# Changing a minibinder against a Knr4/Smi1-like protein

The surface this binder covers combines a short helix, the edges of strands and several loops, with aromatic side chains lying among acidic ones. It belongs to a Knr4/Smi1-like domain-containing protein from Halobacillus litoralis.

Target sequence: MNLDIWVTNYDADPYKLGDIDELTINAYERSLKLKLPLSYKRILQNQNGGTIKYNSIHVGGFQEEDVYLEINHIYGVGYPGLLDSPYLIKEWDLLQDILVFNGEGNAWFALDYSSEPPHVIYIEADSKEVMKVAASFEEFLKNLLIKN

Starting binder, 75 residues: MPKQFTPEQRAEYEEYHRLMRLIRKLLKKKYGDEVKFRTSFPPNVKFPNAFGKDRLAYKKGISLEELKELIKELE

In silico complex, binder last:
Amino acid sequence: MNLDIWVTNYDADPYKLGDIDELTINAYERSLKLKLPLSYKRILQNQNGGTIKYNSIHVGGFQEEDVYLEINHIYGVGYPGLLDSPYLIKEWDLLQDILVFNGEGNAWFALDYSSEPPHVIYIEADSKEVMKVAASFEEFLKNLLIKN
Amino acid sequence: MPKQFTPEQRAEYEEYHRLMRLIRKLLKKKYGDEVKFRTSFPPNVKFPNAFGKDRLAYKKGISLEELKELIKELE
Repeated sequence: MNLDIWVTNYDADPYKLGDIDELTINAYERSLKLKLPLSYKRILQNQNGGTIKYNSIHVGGFQEEDVYLEINHIYGVGYPGLLDSPYLIKEWDLLQDILVFNGEGNAWFALDYSSEPPHVIYIEADSKEVMKVAASFEEFLKNLLIKN
Repeated sequence: MPKQFTPEQRAEYEEYHRLMRLIRKLLKKKYGDEVKFRTSFPPNVKFPNAFGKDRLAYKKGISLEELKELIKELE
């Protein structure tokens, strides 16, 4: 699994939070009352959120046709970030039992804890239609790509 | 040192989301599901063109003031 997903030379990156250690991640997990996938914790050890070097996610195997969705950032632990999920769920009337890890009010990517391990979903903001993107966060990371 | 929002930036972030939700509800009530509104926070992110049929074209990054003005136009 390639854990080198971050754009690292972007000082003004609005999604890049201060560096984080395992103890702080564990404290935030207790605050959220959920566990982050191991693959998520592993990318956070490299950078606490930010712009990623991919621009798309391929959604295959769950849809009859190949689907490509735009994505350019992944939240870190903090504000703005993973700790905003309760706020975003309430403000946008989103699904319960999710952890929102991407979005700017047009659409959202989230971990859906209705399954174990949590699977990845995409939520369209206007229709609130939900699409299953990957069976796990590890599979989500593997399906990131650059689409021209 | 961890970089987090100041209390002022936090308030702006929450107001952005509240106004975005309101404007989407107003657009849905007035024009149904065939009009989409897209923007970003912060305003430096580019969008591809994403339109409903004939109202409210893609808007590159929008300020809180612009959101409030658009809401006034919708009601």

All structures and outcomes here come from computation, and real binding may differ. Each round alters the current lead, initially the starting binder. Target residues are labelled as such; all others are the binder's.

## Round 1: M1I and K68E

Q: How are M1I and K68E expected to affect binding relative to the starting design?

A: Binding likely improves, and both are kept. The pose shifts, and Ile1 packs against target Tyr28, where Met1 had no stable contact. A branched hydrocarbon plausibly suits that ring. Position 68, in helix 3, makes no lasting contact either way, though its contribution cannot be excluded.

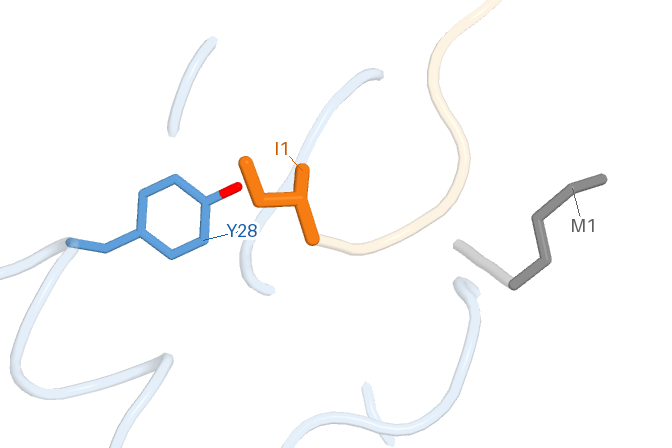
M1I beside target Tyr28, with the old side chain gray, the new one orange and target residues blue. Only one of the repeated predictions is pictured each time, with dashes for its possible hydrogen bonds; the text follows the consensus of the predictions, so the two can differ.

## Round 2: Y16L and R21M

Q: Compared with the current lead, does the Y16L, R21M version have improved predicted binding?

A: No, it falls sharply, and no reliable pose emerges. In helix 1, Tyr16 hydrogen-bonds to the backbone of target Glu104, and Arg21 to that of target Glu91. Neither replacement side chain can donate such a bond, which may explain the loss.

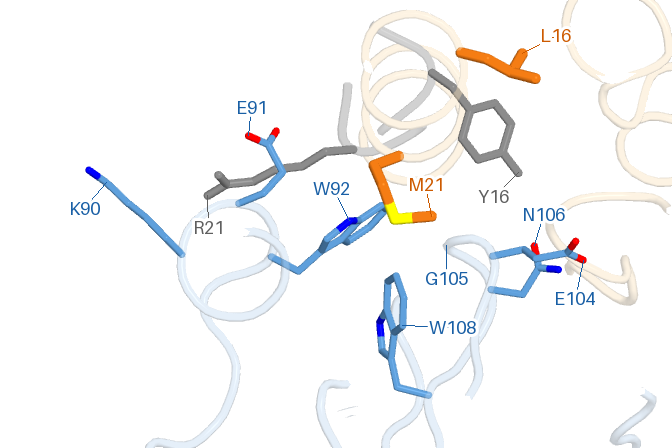
Y16L and R21M with target Glu91, Trp92 and Glu104.

## Round 3: F37D and S40R

Q: Is modelled binding worse or better with F37D and S40R?

A: Much worse, with no dependable placement. Loop residues Phe37 and Ser40 only graze target Asn106 and Glu104, respectively, so lost contacts explain little. The new charges might disturb the loop itself.

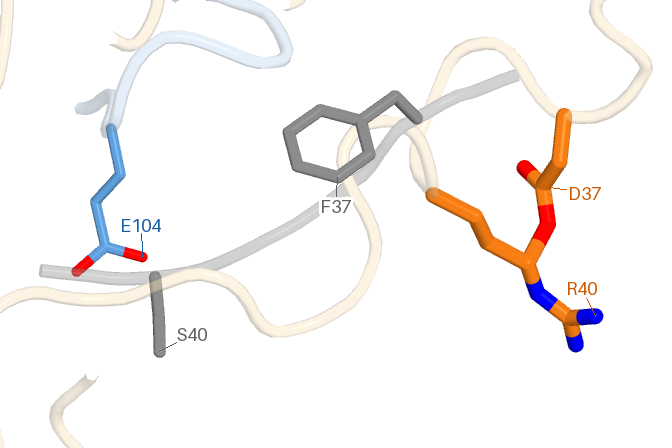
F37D and S40R with target Glu104.

## Round 4: E14D and R18K

Q: What binding outcome is expected from E14D and R18K?

A: Likely severe impairment, leaving the pose uncertain. Glu14 lies against target Tyr87, while Arg18 just brushes target Glu91. Both changes preserve charge, but aspartate is shorter and less comfortable in a helix, a possible cause.

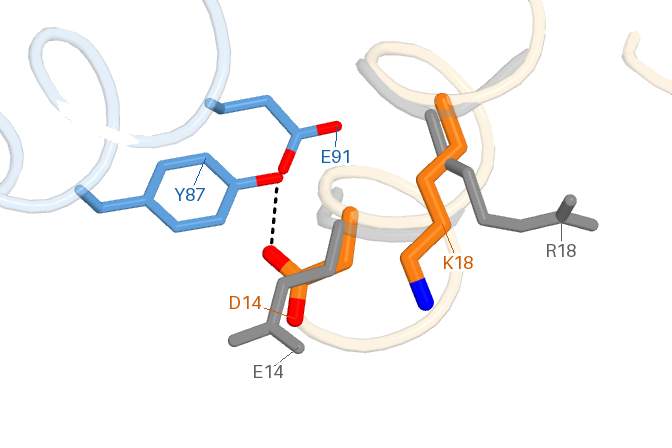
E14D and R18K with target Tyr87 and Glu91.

## Round 5: R18N and R24I

Q: Does the R18N, R24I version improve on the current lead's predicted binding?

A: No, it declines steeply, without a credible pose. Arg18 is peripheral, but Arg24 in helix 1 packs against target Trp92, hydrogen-bonds to target Gly105 and Asn106, and forms a salt bridge with target Asp126. Isoleucine cannot supply those polar links, making it the likelier cause.

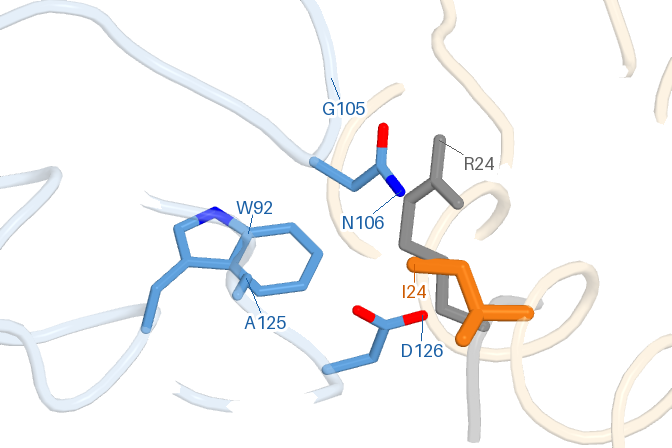
R24I among target Trp92, Gly105, Asn106 and Asp126.

## Round 6: Y13F and K36L

Q: Is computed binding worse or better with Y13F and K36L?

A: Worse. In helix 1, Phe13 keeps tyrosine's contact with target Pro80 and adds target Asp84 and Tyr87. In the loop, Leu36 loses lysine's faint touch on target Glu124. These contacts do not readily explain the decline, though the missing hydroxyl or charge could matter.

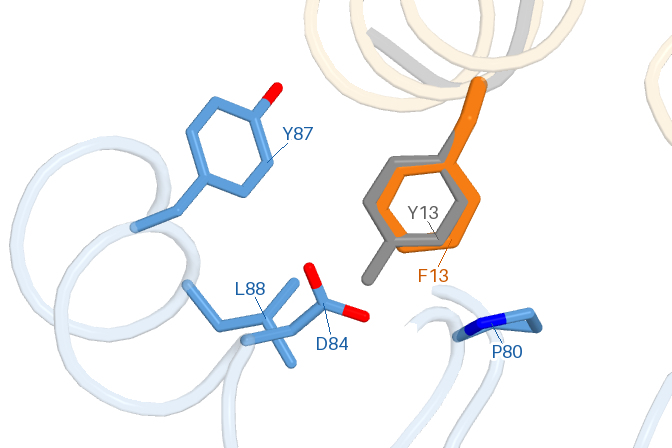
Y13F beside target Pro80, Asp84 and Tyr87.

## Round 7: I1R, K28I and F41A

Q: How should we expect I1R, K28I and F41A to affect binding?

A: It likely suffers badly, and the pose is unresolved. The changes replace the isoleucine against target Tyr28, remove a positive charge near target Asp126, and shrink a loop residue whose backbone bonds to target Tyr15. Any could contribute.

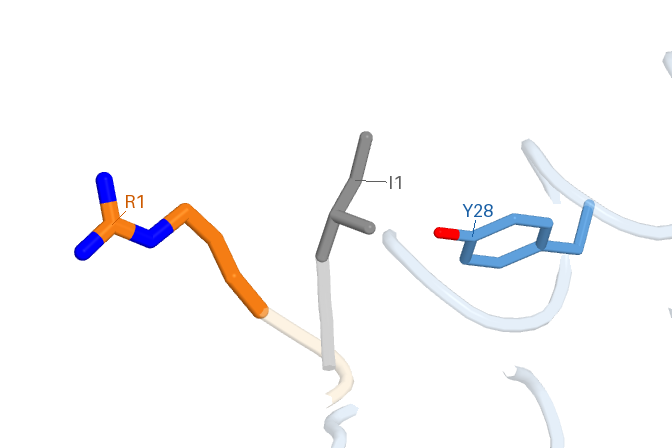
I1R with target Tyr28.

## Round 8: P2V, E34K and A50S

Q: Does the P2V, E34K, A50S version have better predicted binding than the current lead?

A: Yes, and it becomes the current lead. Val2 retains proline's packing on target Tyr28, Ser50 newly meets target Pro14, and position 34 still has no stable contact.

As the pose shifts, Phe5 and Arg10 settle against target Tyr79, and Lys28 gains a salt bridge to target Asp126. Tyr16 loses its bond to target Glu104, and Arg24 its links to target Trp92 and Gly105. The trade appears favorable, but no single change can be credited.

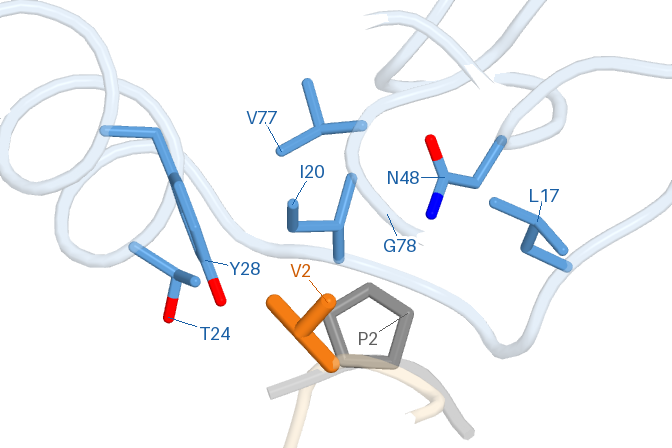
P2V near target Leu17, Ile20 and Tyr28.

## Round 9: N44E and N49D

Q: Is predicted binding worse or better with N44E and N49D?

A: Far worse, with no trustworthy pose. Neither loop asparagine has a lasting target contact, so the contacts offer no explanation. Added negative charge might be unwelcome near an acidic target.

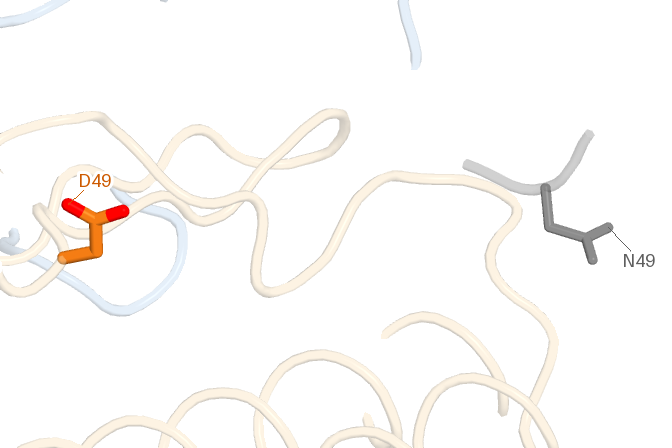
N49D, with no target residue close enough to draw.

## Round 10: Y16N and F51E

Q: What is the expected binding outcome of Y16N and F51E?

A: Likely a large loss. Tyr16 only skims target Glu104, but loop residue Phe51 nestles against target Pro14, Tyr15 and Pro80. Neither replacement holds a contact, and glutamate seems ill suited to that nonpolar patch. Contacts with target Tyr79, Trp108 and Glu70 also disappear elsewhere.

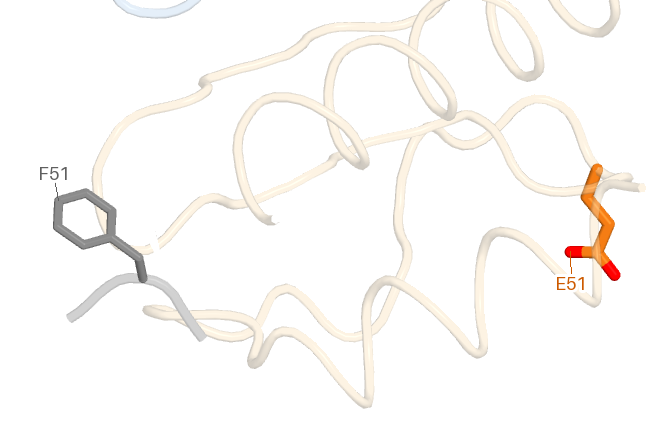
F51E, with no target residue within drawing range.

## Round 11: R10Y and E14M

Q: Against the current lead, does the R10Y, E14M version improve modelled binding?

A: No, it drops heavily, and placement is unreliable. Arg10 in helix 1 packs against target Tyr79 and pairs with target Asp84, a salt bridge tyrosine cannot make. Glu14's packing and backbone bond with target Tyr87 may also be disturbed.

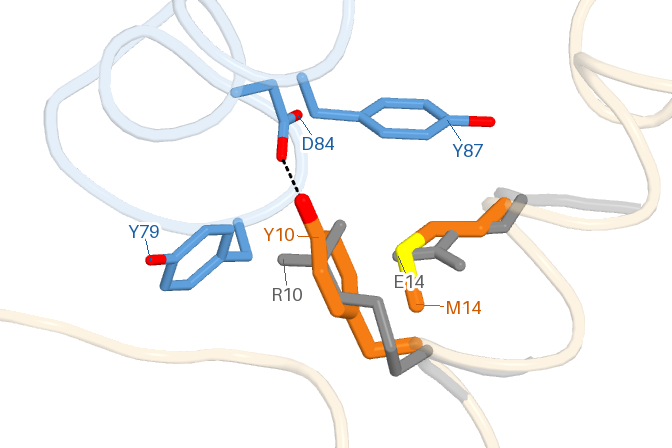
R10Y and E14M with target Tyr79, Asp84 and Tyr87.

## Round 12: E14S and K28R

Q: Is computed binding worse or better with E14S and K28R?

A: Much worse, with no convincing pose. Arginine could in principle keep Lys28's salt bridge to target Asp126, whereas serine offers target Tyr87 less surface. Aspartate, methionine and serine at position 14 all accompany losses, hinting that both length and charge matter, though none is tested alone.

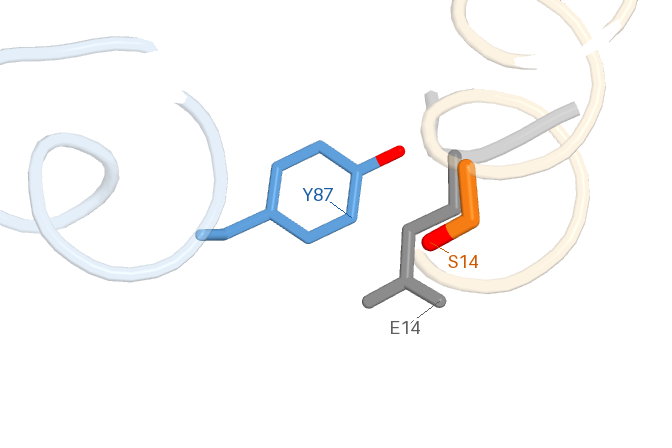
E14S beside target Tyr87.

## Round 13: V2A and F51Y

Q: What do we expect V2A and F51Y to do to binding?

A: Likely weaken it greatly. Ala2 loses target Tyr28, and Tyr51 loses target Pro14, Tyr15 and Pro80. As with glutamate, a polar group at position 51 may fit poorly. The shifted pose restores earlier contacts of Tyr16 and Arg24, but sacrifices others, including Lys28's salt bridge.

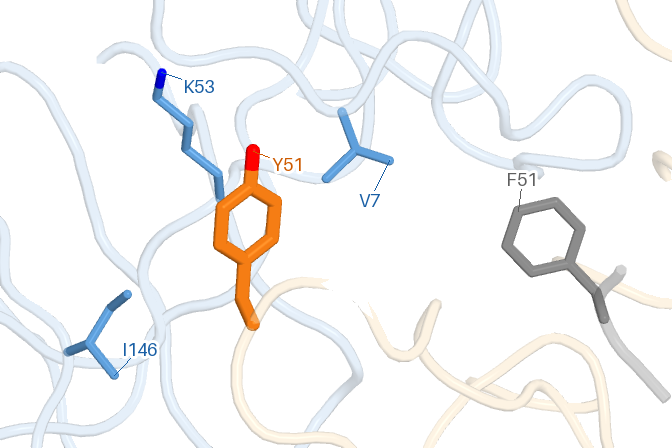
F51Y with target Val7, Lys53 and Ile146.

## Round 14: K3E and Y13E

Q: Does the K3E, Y13E version beat the current lead in predicted binding?

A: No, it falls far behind, without a reliable pose. Lys3 is marginal, but Tyr13 packs against target Pro80, Asp84 and Tyr87 and hydrogen-bonds to that aspartate. Glutamate removes the ring and probably repels the acid. The bond also suggests why phenylalanine might fall short here.

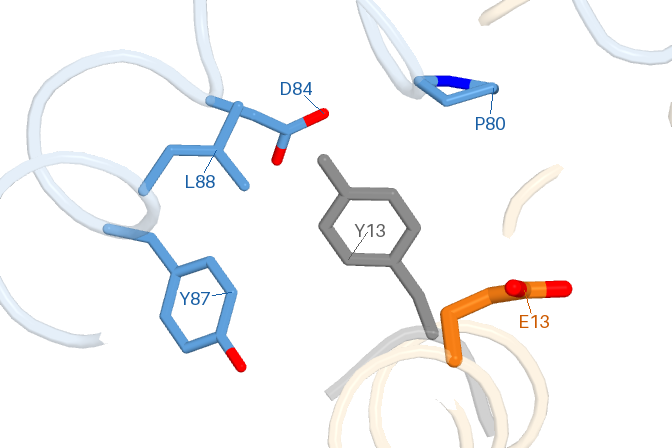
Y13E beside target Pro80, Asp84 and Tyr87.

## Round 15: N49D and K60L

Q: Is modelled binding worse or better with N49D and K60L?

A: Better, and both carry forward. Position 49 still makes no stable contact, and Leu60 in helix 2 gives up lysine's hydrogen bond to target Asn106. Arg24, however, leaves target Ala125 and regains target Trp92 and Gly105, which may account for the gain. Since Asp49 is tolerated here, round 9's loss more likely reflects N44E or that pairing.

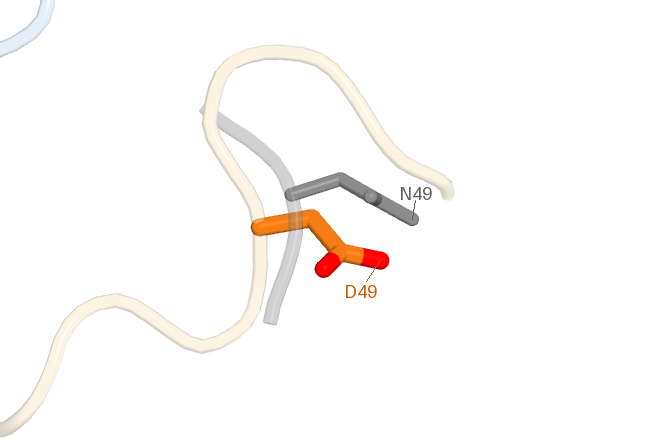
N49D, with no target residue near enough to show.

## Round 16: R18P, R21H and F47L

Q: What binding outcome is expected with R18P, R21H and F47L?

A: Likely a major decline, with the pose in doubt. Arg18 and loop residue Phe47 touch the target only lightly, but proline can break helix 1. Histidine, shorter and mostly neutral, probably cannot reproduce Arg21's packing on target Trp92 and salt bridge to target Glu91.

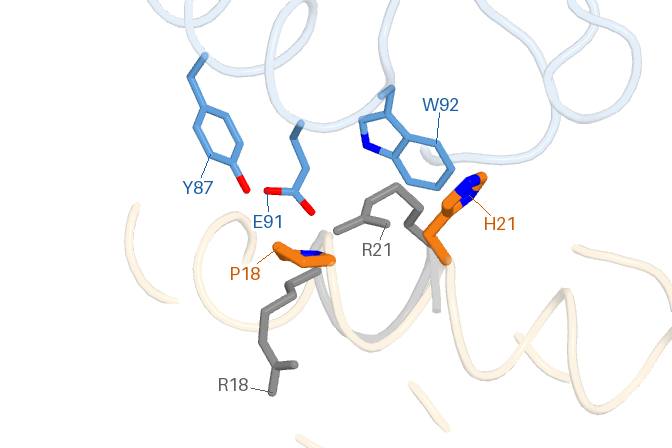
R18P and R21H with target Tyr87, Glu91 and Trp92.

## Round 17: Y16N and K59H

Q: Compared with the current lead, does the Y16N, K59H version have improved predicted binding?

A: No, it is far weaker. Asn16 loses tyrosine's packing and hydrogen bond with target Glu104, and Arg24 slips from target Gly105. His59 in helix 2 engages target Glu104 and Asn106 more than lysine does, and new loop contacts appear, apparently without compensating. Every replacement of Tyr16 accompanies a loss, though always alongside another change.

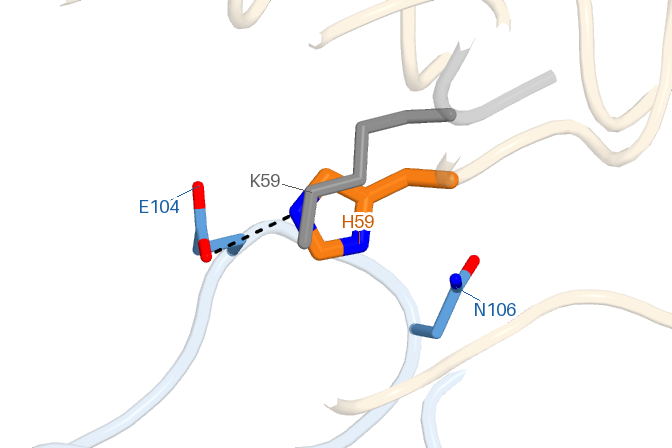
K59H beside target Glu104 and Asn106.

## What this target wants

The best design comes from round 15 and carries M1I, P2V, E34K, N49D, A50S, K60L and K68E. Its predicted binding is far better than the start's, with a confidently modelled interface.

Final binder: IVKQFTPEQRAEYEEYHRLMRLIRKLLKKKYGDKVKFRTSFPPNVKFPDSFGKDRLAYKLGISLEELEELIKELE

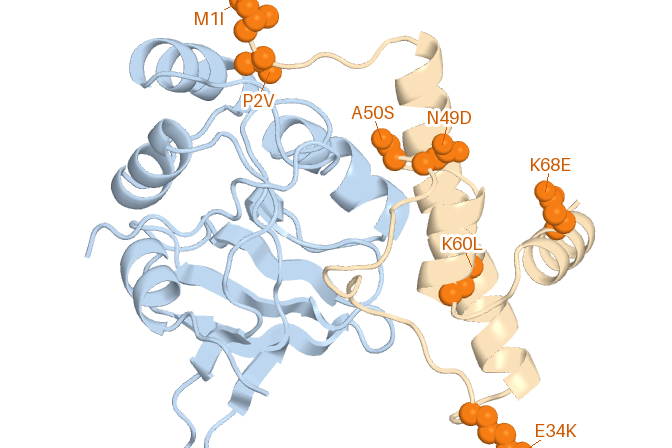
The final complex, target pale blue and binder pale orange, with side chains that differ from the start as orange spheres.

The predictions favor leaving helix 1's binding face intact. Arg10, Arg21, Arg24 and Lys28 offer long, positive side chains to target Asp84, Glu91 and Asp126. Tyrosines 13 and 16 combine packing with hydrogen bonds to target Asp84 and Glu104, and Glu14 rests on target Tyr87. His17 and Met20, never varied, meet target Trp92.

Around that helix, the predictions favor nonpolar loop residues: Val2 against target Ile20 and Tyr28, Phe5 against target Tyr79 and Pro80, and Phe51 against target Pro14, Tyr15 and Pro80.

They disfavor removing the arginines' charges, shrinking the tyrosines, putting proline in helix 1 or making position 51 polar. Because the changes always come in groups, each of these preferences remains an inference.